# Antibody Fv designs against S-adenosylmethionine:tRNA-ribosyltransferase-isomerase

The target, from Rhodanobacteraceae: MIRRADPPRQIPVFMVQLPDDELSDTIRACVLQMLGARGTGTTIDIHDAARSVALRIGCDWRDLMRPLRTVATTMIEAGILDATQGEAAVDIRHARGPVRLRLREAAPAWPD

The starting Fv, numbered sequentially along each chain: VH: QVQLQESGPGLVKPSQTLSLSCTVSGGSISTDYFIYSWIRQYPGKGLEWIGYILTNIDTIYNPSLKSRITISQHTSENQFSLKLNSVTVADTAVYYCARLLNPDRPWSGFGIWGQGTMVTVSS VL: QSVLTQPPSASGSPGQSVTISCTGTSSDIRYRNVFSWYQHHPGKAPKLIISEDTNRLSGVPDRFSGSKSGNTASLTVSGLQAEDEAEYYCSSHTRGGRQVFGGGTKLTVL

Co-folded model of the target and the binder:
């Protein structure tokens, strides 16, 4: 009988790990697709984003948390996403507690 | 014990939309993270995966059917649904809903299945 | 991309052992299959009997066993009984989140 998530390391990895830049591109594409399908102003919990990406690439979603946070940070710095807690935008690098991601509604087109 | 049951019409005309529901009993589709799926079996042939729904999170479709599929969650009815547009005779199959054994391990297989419902596409 | 190949039929006499193979192919060598096995009696839903190559589900007789070598999974049914007559499908989770199934093997008990 299959045990709960968080198993011993003897369980085989379904897919060979992607190179870092290929993994980052895949994460970016998946996050944009999920948020785009939800519509403007919607958010997704960062753990739920990890679960969806993990199903698509065939890995344990917990192993994606660090890469996902890294990619999300770069997307926030590029003005593509915001991280939120409740209604407030937050700095993902310093936020404590649950974080949600959303597409930036008034994305700056160019530097002012 | 969680059980799944398919429902919907047994006969659909070509070019129409096939609509099926899967009712979950003995549990809630929204209380934990689950991955449900639609799977079909052609007459005298093998099984084909149609798509997943990750409850409250996402849907993922078989690329060969992607343009015609919609899978939706209906939380208040404790159901999820399949719509398949523009059907042809080739869509005649037994349709199953199923749940992955372990949602954290997509490779774990489908541990719970409905009984299946036969859908015939014919004039 | 991935195709799961099973023999279309297999047979054995009561008490014998029968092995059903399932071979995955992929154009991407960075990809490895993890296999599941289903038993399907006519008129019933498929039943998951082996998960993750070797893990027999609760309630499945211990005469059913799974193994894997390279890209080939094997289901072995020992001590064959009449009720084991069914179709057997292998399945794998592949790139893009897809589930693929083998074509099925009809096991006949002679």

Nothing here was tested at the bench; all structures and binding effects are computed predictions.

## Trial 1: heavy-chain D58M

Heavy-chain D58, in CDR-H2, contacts target M34, hydrogen-bonds to S52 and forms a salt bridge with R56. True or false: D58M is predicted to bind less tightly than the parent sequence, meaning the best design so far.

True, far less tightly, so the parent stays. The binder shifts, and methionine touches only target Q33 and M34. Losing the carboxylate that pairs with serine and arginine probably explains the drop.

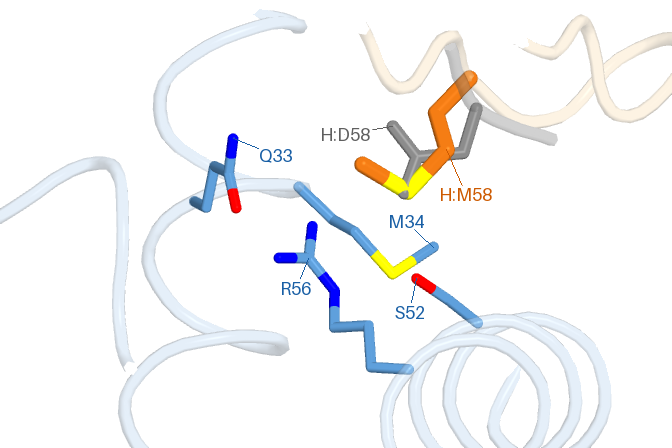
Heavy-chain D58M with target Q33, M34, S52 and R56; old side chains are gray, new ones orange and target residues blue. Only one of the repeated predictions is pictured each time, with dashes for its possible hydrogen bonds; the discussion ignores those that don't recur across predictions.

## Trial 2: heavy-chain D58G and R105K, light-chain N55S and R95M

Besides replacing D58, this trial alters residues at the interface's edge: heavy-chain R105 grazes target P7 and I11, light-chain N55 grazes I2, and light-chain R95 grazes R56. Characterise the predicted binding outcome.

Binding is impaired, and the changes are dropped. In a shifted pose, light-chain M95 rests against target L18 and I57, while the other new residues make no lasting contact. The missing aspartate is again a suspect, though it is not isolated here.

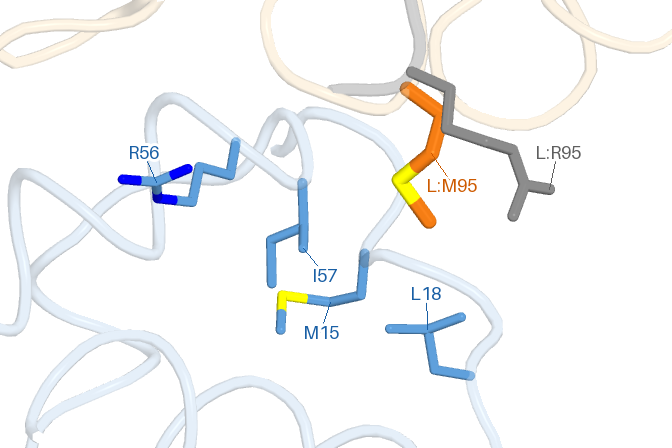
Light-chain R95M with target M15, L18, R56 and I57.

## Trial 3: heavy-chain I35F, I57D and D104I, light-chain R30F

Heavy-chain I35 lies against target L55, and heavy-chain I57 touches D48 while its backbone hydrogen-bonds to R38. Heavy-chain D104 and light-chain R30 form salt bridges with target R62 and E22, respectively. Classify the effect on predicted binding as increased, decreased or unchanged.

It is greatly decreased, with no reliable placement of the binder, and the parent stands. Removing the salt-bridging charges and putting an acid beside target D48 could each contribute.

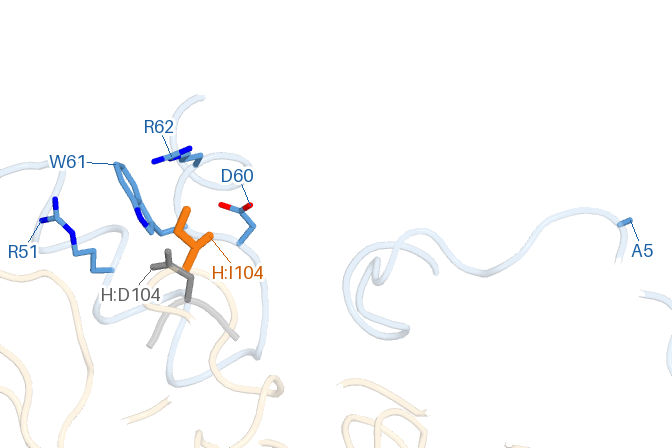
Heavy-chain D104I with target A5, R51, D60, W61 and R62.

## Trial 4: heavy-chain Y52P

The ring of heavy-chain Y52 sits against target L55. Is Y52P predicted to be a weaker or stronger partner?

Much weaker, it appears, so tyrosine stays. The model cannot settle on a pose. Proline removes the aromatic cover for the leucine and may also distort the strand leading into CDR-H2.

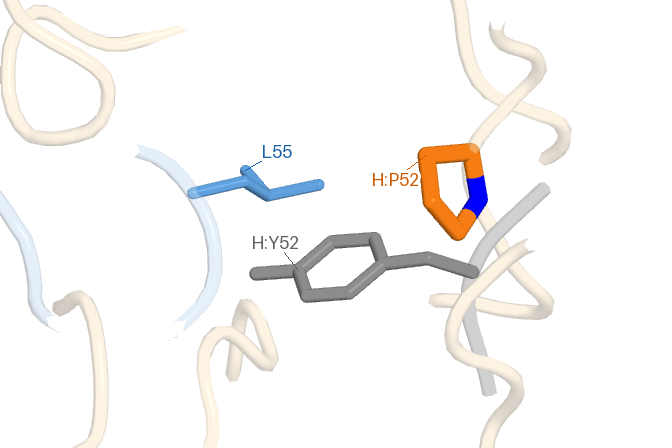
Heavy-chain Y52P with target L55.

## Trial 5: heavy-chain Y33F

Heavy-chain Y33, in CDR-H1, leans on target R51. Is it correct to say that Y33F outperforms the parent sequence in predicted binding?

No; performance is on par, and the change is not kept. Phenylalanine preserves the contact, suggesting that the hydroxyl adds little in this parent.

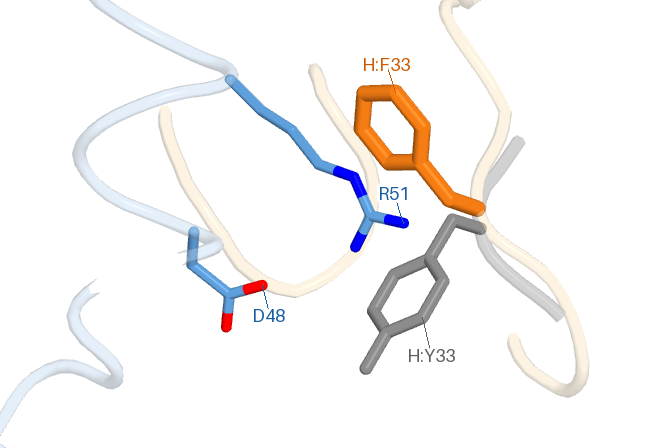
Heavy-chain Y33F with target D48 and R51.

## Trial 6: light-chain H93F

Light-chain H93, in CDR-L3, touches target F14 and L55 and hydrogen-bonds to the L55 backbone. True or false: H93F is predicted to bind less tightly than the parent sequence.

False; it binds more tightly in the model and becomes the parent. The pose shifts, and phenylalanine gives up the hydrogen bond but contacts target F14, L55 and G58. This largely nonpolar patch probably suits a hydrophobic ring better than histidine.

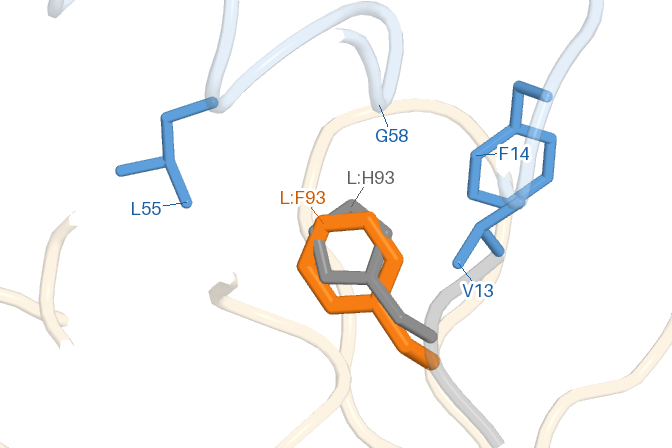
Light-chain H93F with target V13, F14, L55 and G58.

## Trial 7: heavy-chain Y33F

In the new parent, heavy-chain Y33 still lies against target R51. Characterise the predicted binding outcome of Y33F in this setting.

Binding is essentially unchanged, so Y33 remains. Light-chain contacts around target F14 rearrange, but either ring seems to serve against R51.

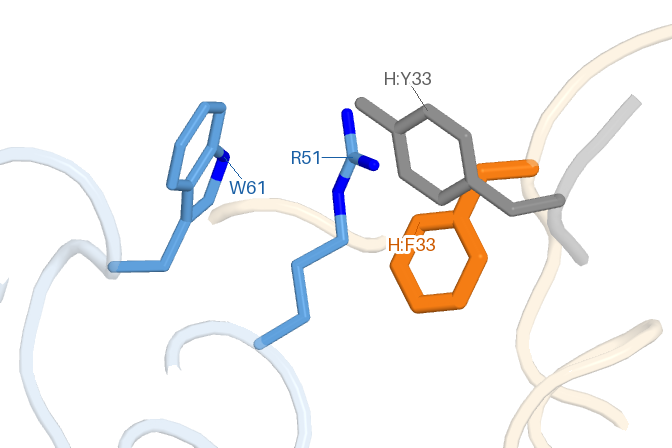
Heavy-chain Y33F with target R51 and W61.

## Trial 8: heavy-chain I57V, I60L and W107G, light-chain Q99R

Heavy-chain I57 touches target D48 and R51, and its backbone bonds to R38. Heavy-chain I60 contacts target L55 and R56, and heavy-chain W107 covers G58 and C59; light-chain Q99 has no stable contact. Is predicted binding increased, decreased or unchanged?

It is increased, and all four changes carry forward. Heavy-chain V57 keeps the R38 and D48 contacts, L60 only grazes target R56, and neither G107 nor light-chain R99 engages the target. Heavy-chain Y33 gains a hydrogen bond to target D48 and heavy-chain P106 reaches G58, while light-chain F93 leaves F14 and L55. Less bulk may let the loops settle better, but no single change can be credited.

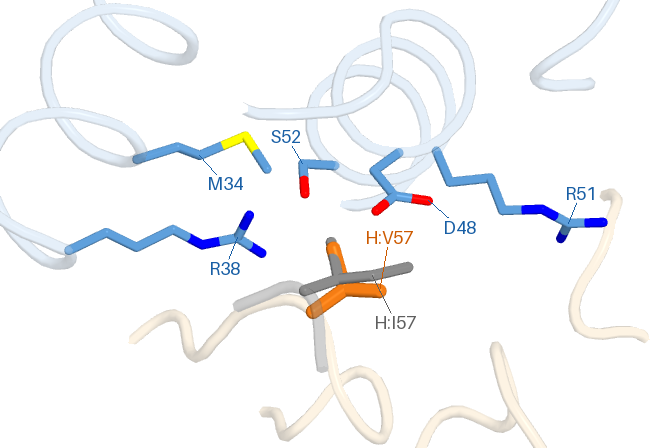
Heavy-chain I57V with target M34, R38, D48, R51 and S52.

## Trial 9: light-chain G96N

Light-chain G96 has no persistent target contact in this parent. Is G96N expected to be a weaker or stronger partner?

Weaker, it appears, so it is set aside. Asparagine just brushes target R56, and light-chain R32 gains contact with I57. These contacts do not explain the loss; this CDR-L3 conformation may prefer glycine's flexibility.

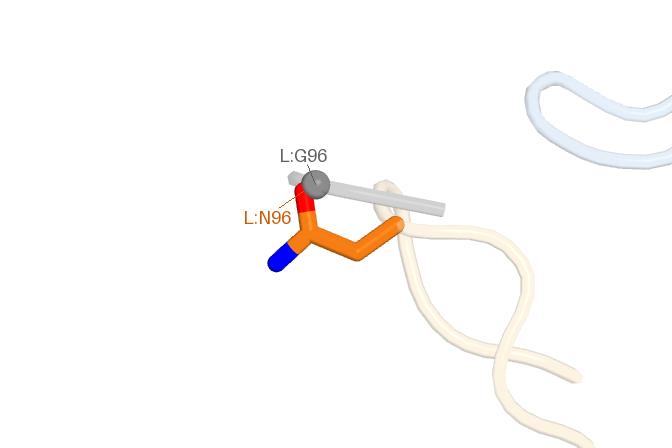
Light-chain G96N, with no target residue close enough to draw.

## Trial 10: light-chain D28N

Light-chain D28, in CDR-L1, makes no regular contact with the target. Is it correct that D28N outperforms the parent sequence in predicted binding?

No; the two are about level, and the parent is retained. Asparagine finds no partner either, so the charge here probably matters little.

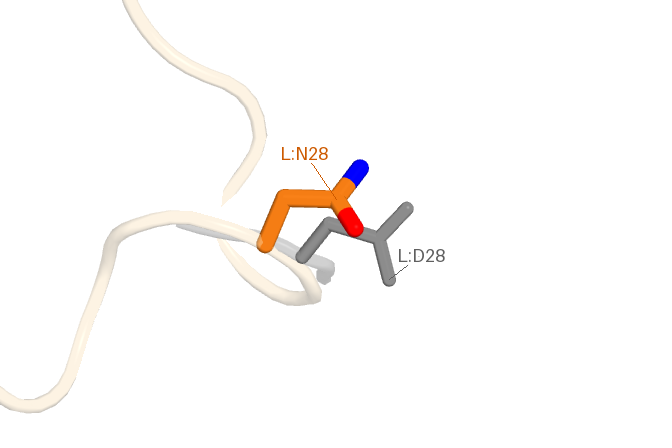
Light-chain D28N, with the old binder overlaid on the new pose and no target residue near enough to show.

## Trial 11: heavy-chain P106Q and G107H, light-chain R30N and N33Y

Heavy-chain P106 nestles against target L55 and G58; the other three residues have no consistent contacts. True or false: this variant is predicted to bind less tightly than the parent sequence.

True, and it is discarded. Heavy-chain Q106 and H107 hydrogen-bond to the backbones of target L55 and G58, respectively, and H107 touches F14. The new light-chain residues stay unengaged, while heavy-chain Y33 loses target D48. The added bonds may not repay that loss and the loss of proline's packing and rigidity.

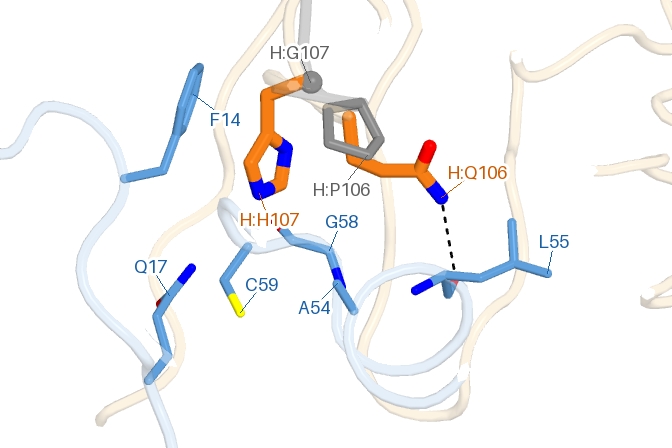
Heavy-chain P106Q and G107H with target F14, Q17, A54, L55, G58 and C59, the old binder overlaid on the new pose.

## Trial 12: heavy-chain V57I, L60I and G107W, light-chain F93H

These changes restore starting residues. Heavy-chain V57 currently contacts target R38 and D48, L60 grazes R56, and G107 is unengaged; light-chain F93 rests on target G58. Characterise the predicted binding outcome.

Binding is impaired, so the parent holds. Heavy-chain I60 and W107 and light-chain H93 recover much of their original packing. However, heavy-chain I57 loses its bond to target R38, Y33 its bond to D48, and D104 its salt bridge with R51. Those polar links may be worth more than the recovered packing.

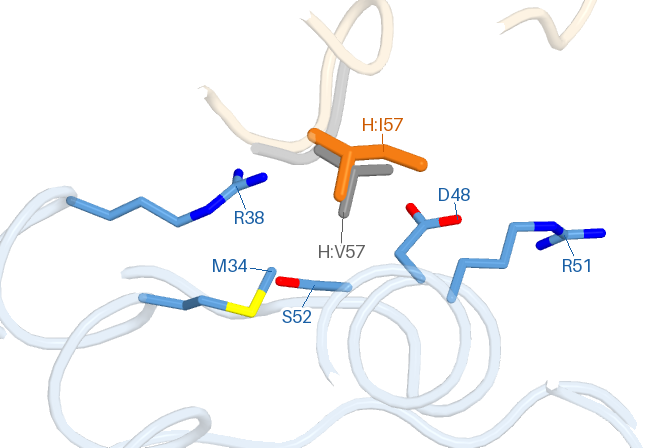
Heavy-chain V57I with target M34, R38, D48, R51 and S52, the old binder overlaid on the new pose.

## Trial 13: heavy-chain Y52W and L54R, light-chain R30F and V34T

Heavy-chain Y52 touches target L55, and heavy-chain L54 fits against R51, S52 and L55. Neither light-chain residue holds a contact. Classify the effect on predicted binding as increased, decreased or unchanged.

It is sharply decreased, no dependable pose emerges, and nothing is kept. Arginine beside target R51 could be repelled and tryptophan could crowd L55, though the effects cannot be separated.

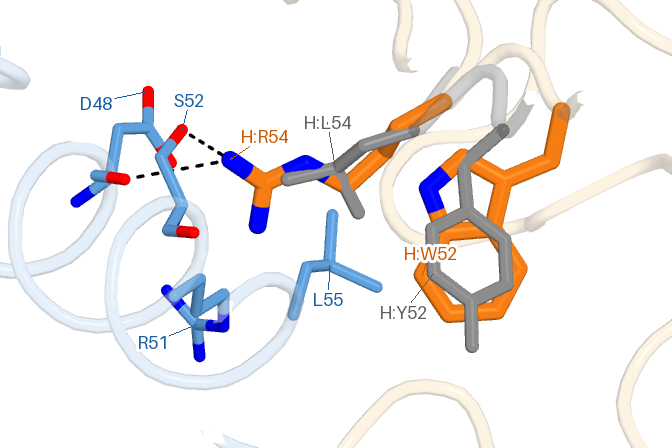
Heavy-chain L54R and Y52W with target D48, R51, S52 and L55.

## Trial 14: heavy-chain L54F and V57F, light-chain R32N and F93Y

Heavy-chain L54 and V57 lie along the target helix bearing D48, R51, S52 and L55. Light-chain R32 hydrogen-bonds to the backbone of target G58, which light-chain F93 also touches. Is this variant a weaker or stronger partner in the model?

Far weaker, it appears, and the parent stays. The binder's position becomes uncertain. CDR-H2 may lack room for the added rings, but the light-chain changes could also be responsible.

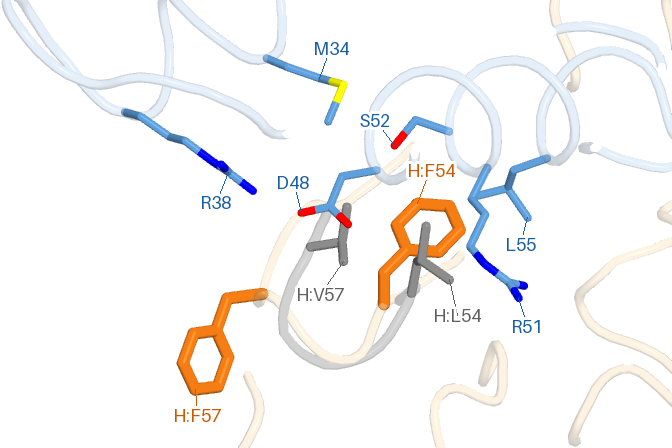
Heavy-chain L54F and V57F with target M34, R38, D48, R51, S52 and L55, the variant overlaid on the earlier pose.

## Trial 15: heavy-chain L60I

Heavy-chain L60 only skims target R56. Is it correct that L60I outperforms the parent sequence in predicted binding?

No; they are comparable, and leucine remains. Isoleucine contacts target L55 and R56 without evident benefit, so this position is unlikely to explain trial 8 or 12.

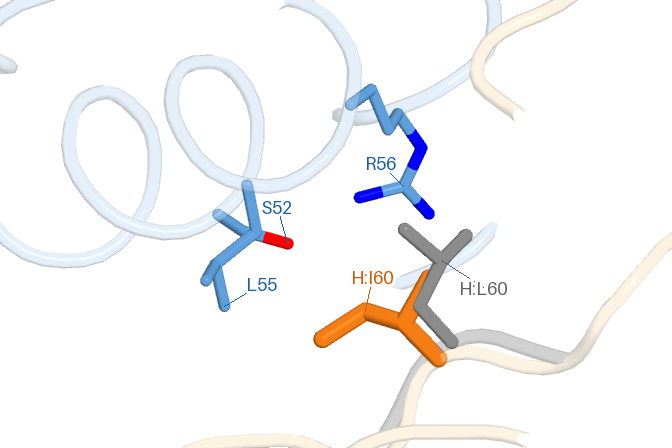
Heavy-chain L60I with target S52, L55 and R56, the old binder overlaid on the new pose.

## Trial 16: heavy-chain F34W and Y36L, light-chain R56W and G96N

None of the four old residues maintains a target contact. True or false: this variant is predicted to bind less tightly than the parent sequence.

False; modelled binding is tighter, and this becomes the parent. The pose shifts, and of the new residues only light-chain W56, in CDR-L2, engages the target, at A5 and P7. Tryptophan plausibly suits these small nonpolar side chains, although the heavy-chain changes may help indirectly. G96N, unfavorable alone, is either offset or tolerated in this pose.

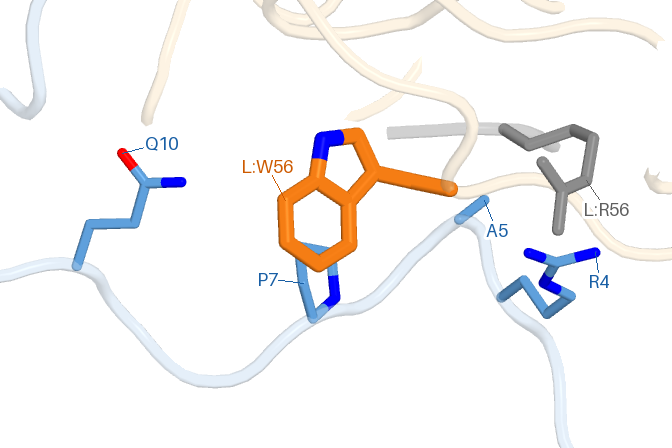
Light-chain R56W with target R4, A5, P7 and Q10, the old binder overlaid on the new pose.

## Trial 17: light-chain L57F

Light-chain L57, next to W56, has no sustained target contact. Characterise the predicted binding outcome of L57F.

Binding is about unchanged, and the parent is kept. The pose shifts, but phenylalanine also fails to engage the target, which probably explains the indifference.

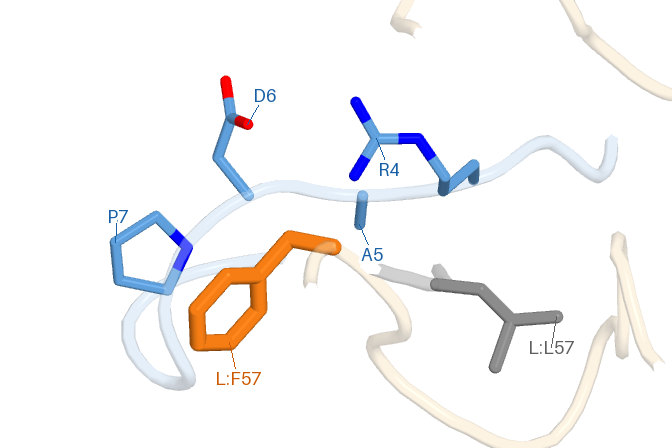
Light-chain L57F with target R4, A5, D6 and P7.

## The best design

The trial 16 design is best overall, with a confidently modelled interface and far better predicted binding than the start. It carries heavy-chain F34W, Y36L, I57V, I60L and W107G, and light-chain R56W, H93F, G96N and Q99R.

Its sequence: VH: QVQLQESGPGLVKPSQTLSLSCTVSGGSISTDYWILSWIRQYPGKGLEWIGYILTNVDTLYNPSLKSRITISQHTSENQFSLKLNSVTVADTAVYYCARLLNPDRPGSGFGIWGQGTMVTVSS VL: QSVLTQPPSASGSPGQSVTISCTGTSSDIRYRNVFSWYQHHPGKAPKLIISEDTNWLSGVPDRFSGSKSGNTASLTVSGLQAEDEAEYYCSSFTRNGRRVFGGGTKLTVL

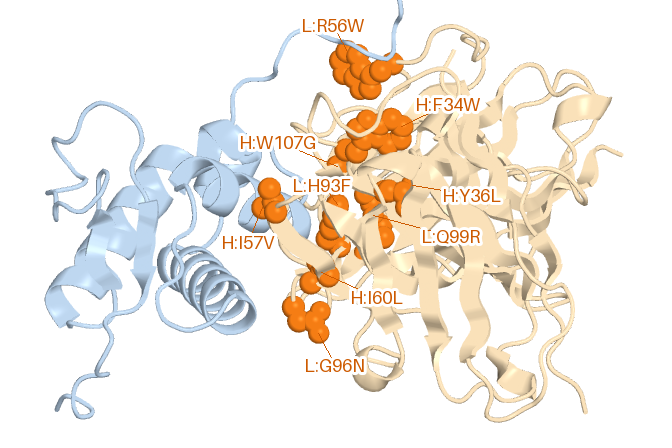
The final complex, with the target pale blue, the binder pale orange and changed side chains as orange spheres.

## What this target wants from a binder

The predictions favor nonpolar cover for target L55 and G58, supplied by heavy-chain I35, Y52 and P106 and light-chain F93. Leucine or isoleucine serves at heavy-chain position 60.

Around that patch they favor complementary polar groups, most clearly heavy-chain D58 facing target S52 and R56. In the best design, heavy-chain D104 pairs with target R51, Y33 bonds to D48, and the V57 backbone bonds to R38. Light-chain R30 and R95 meet target E22.

With less certainty, because they arrived in combinations, the predictions favor compact residues at heavy-chain positions 57 and 107 and tryptophan at light-chain position 56.

They argue against removing the charge of heavy-chain D58 or putting proline at heavy-chain position 52 and, more tentatively, against bulky or charged replacements at heavy-chain positions 54 and 57. Added contacts alone do not guarantee better predicted binding.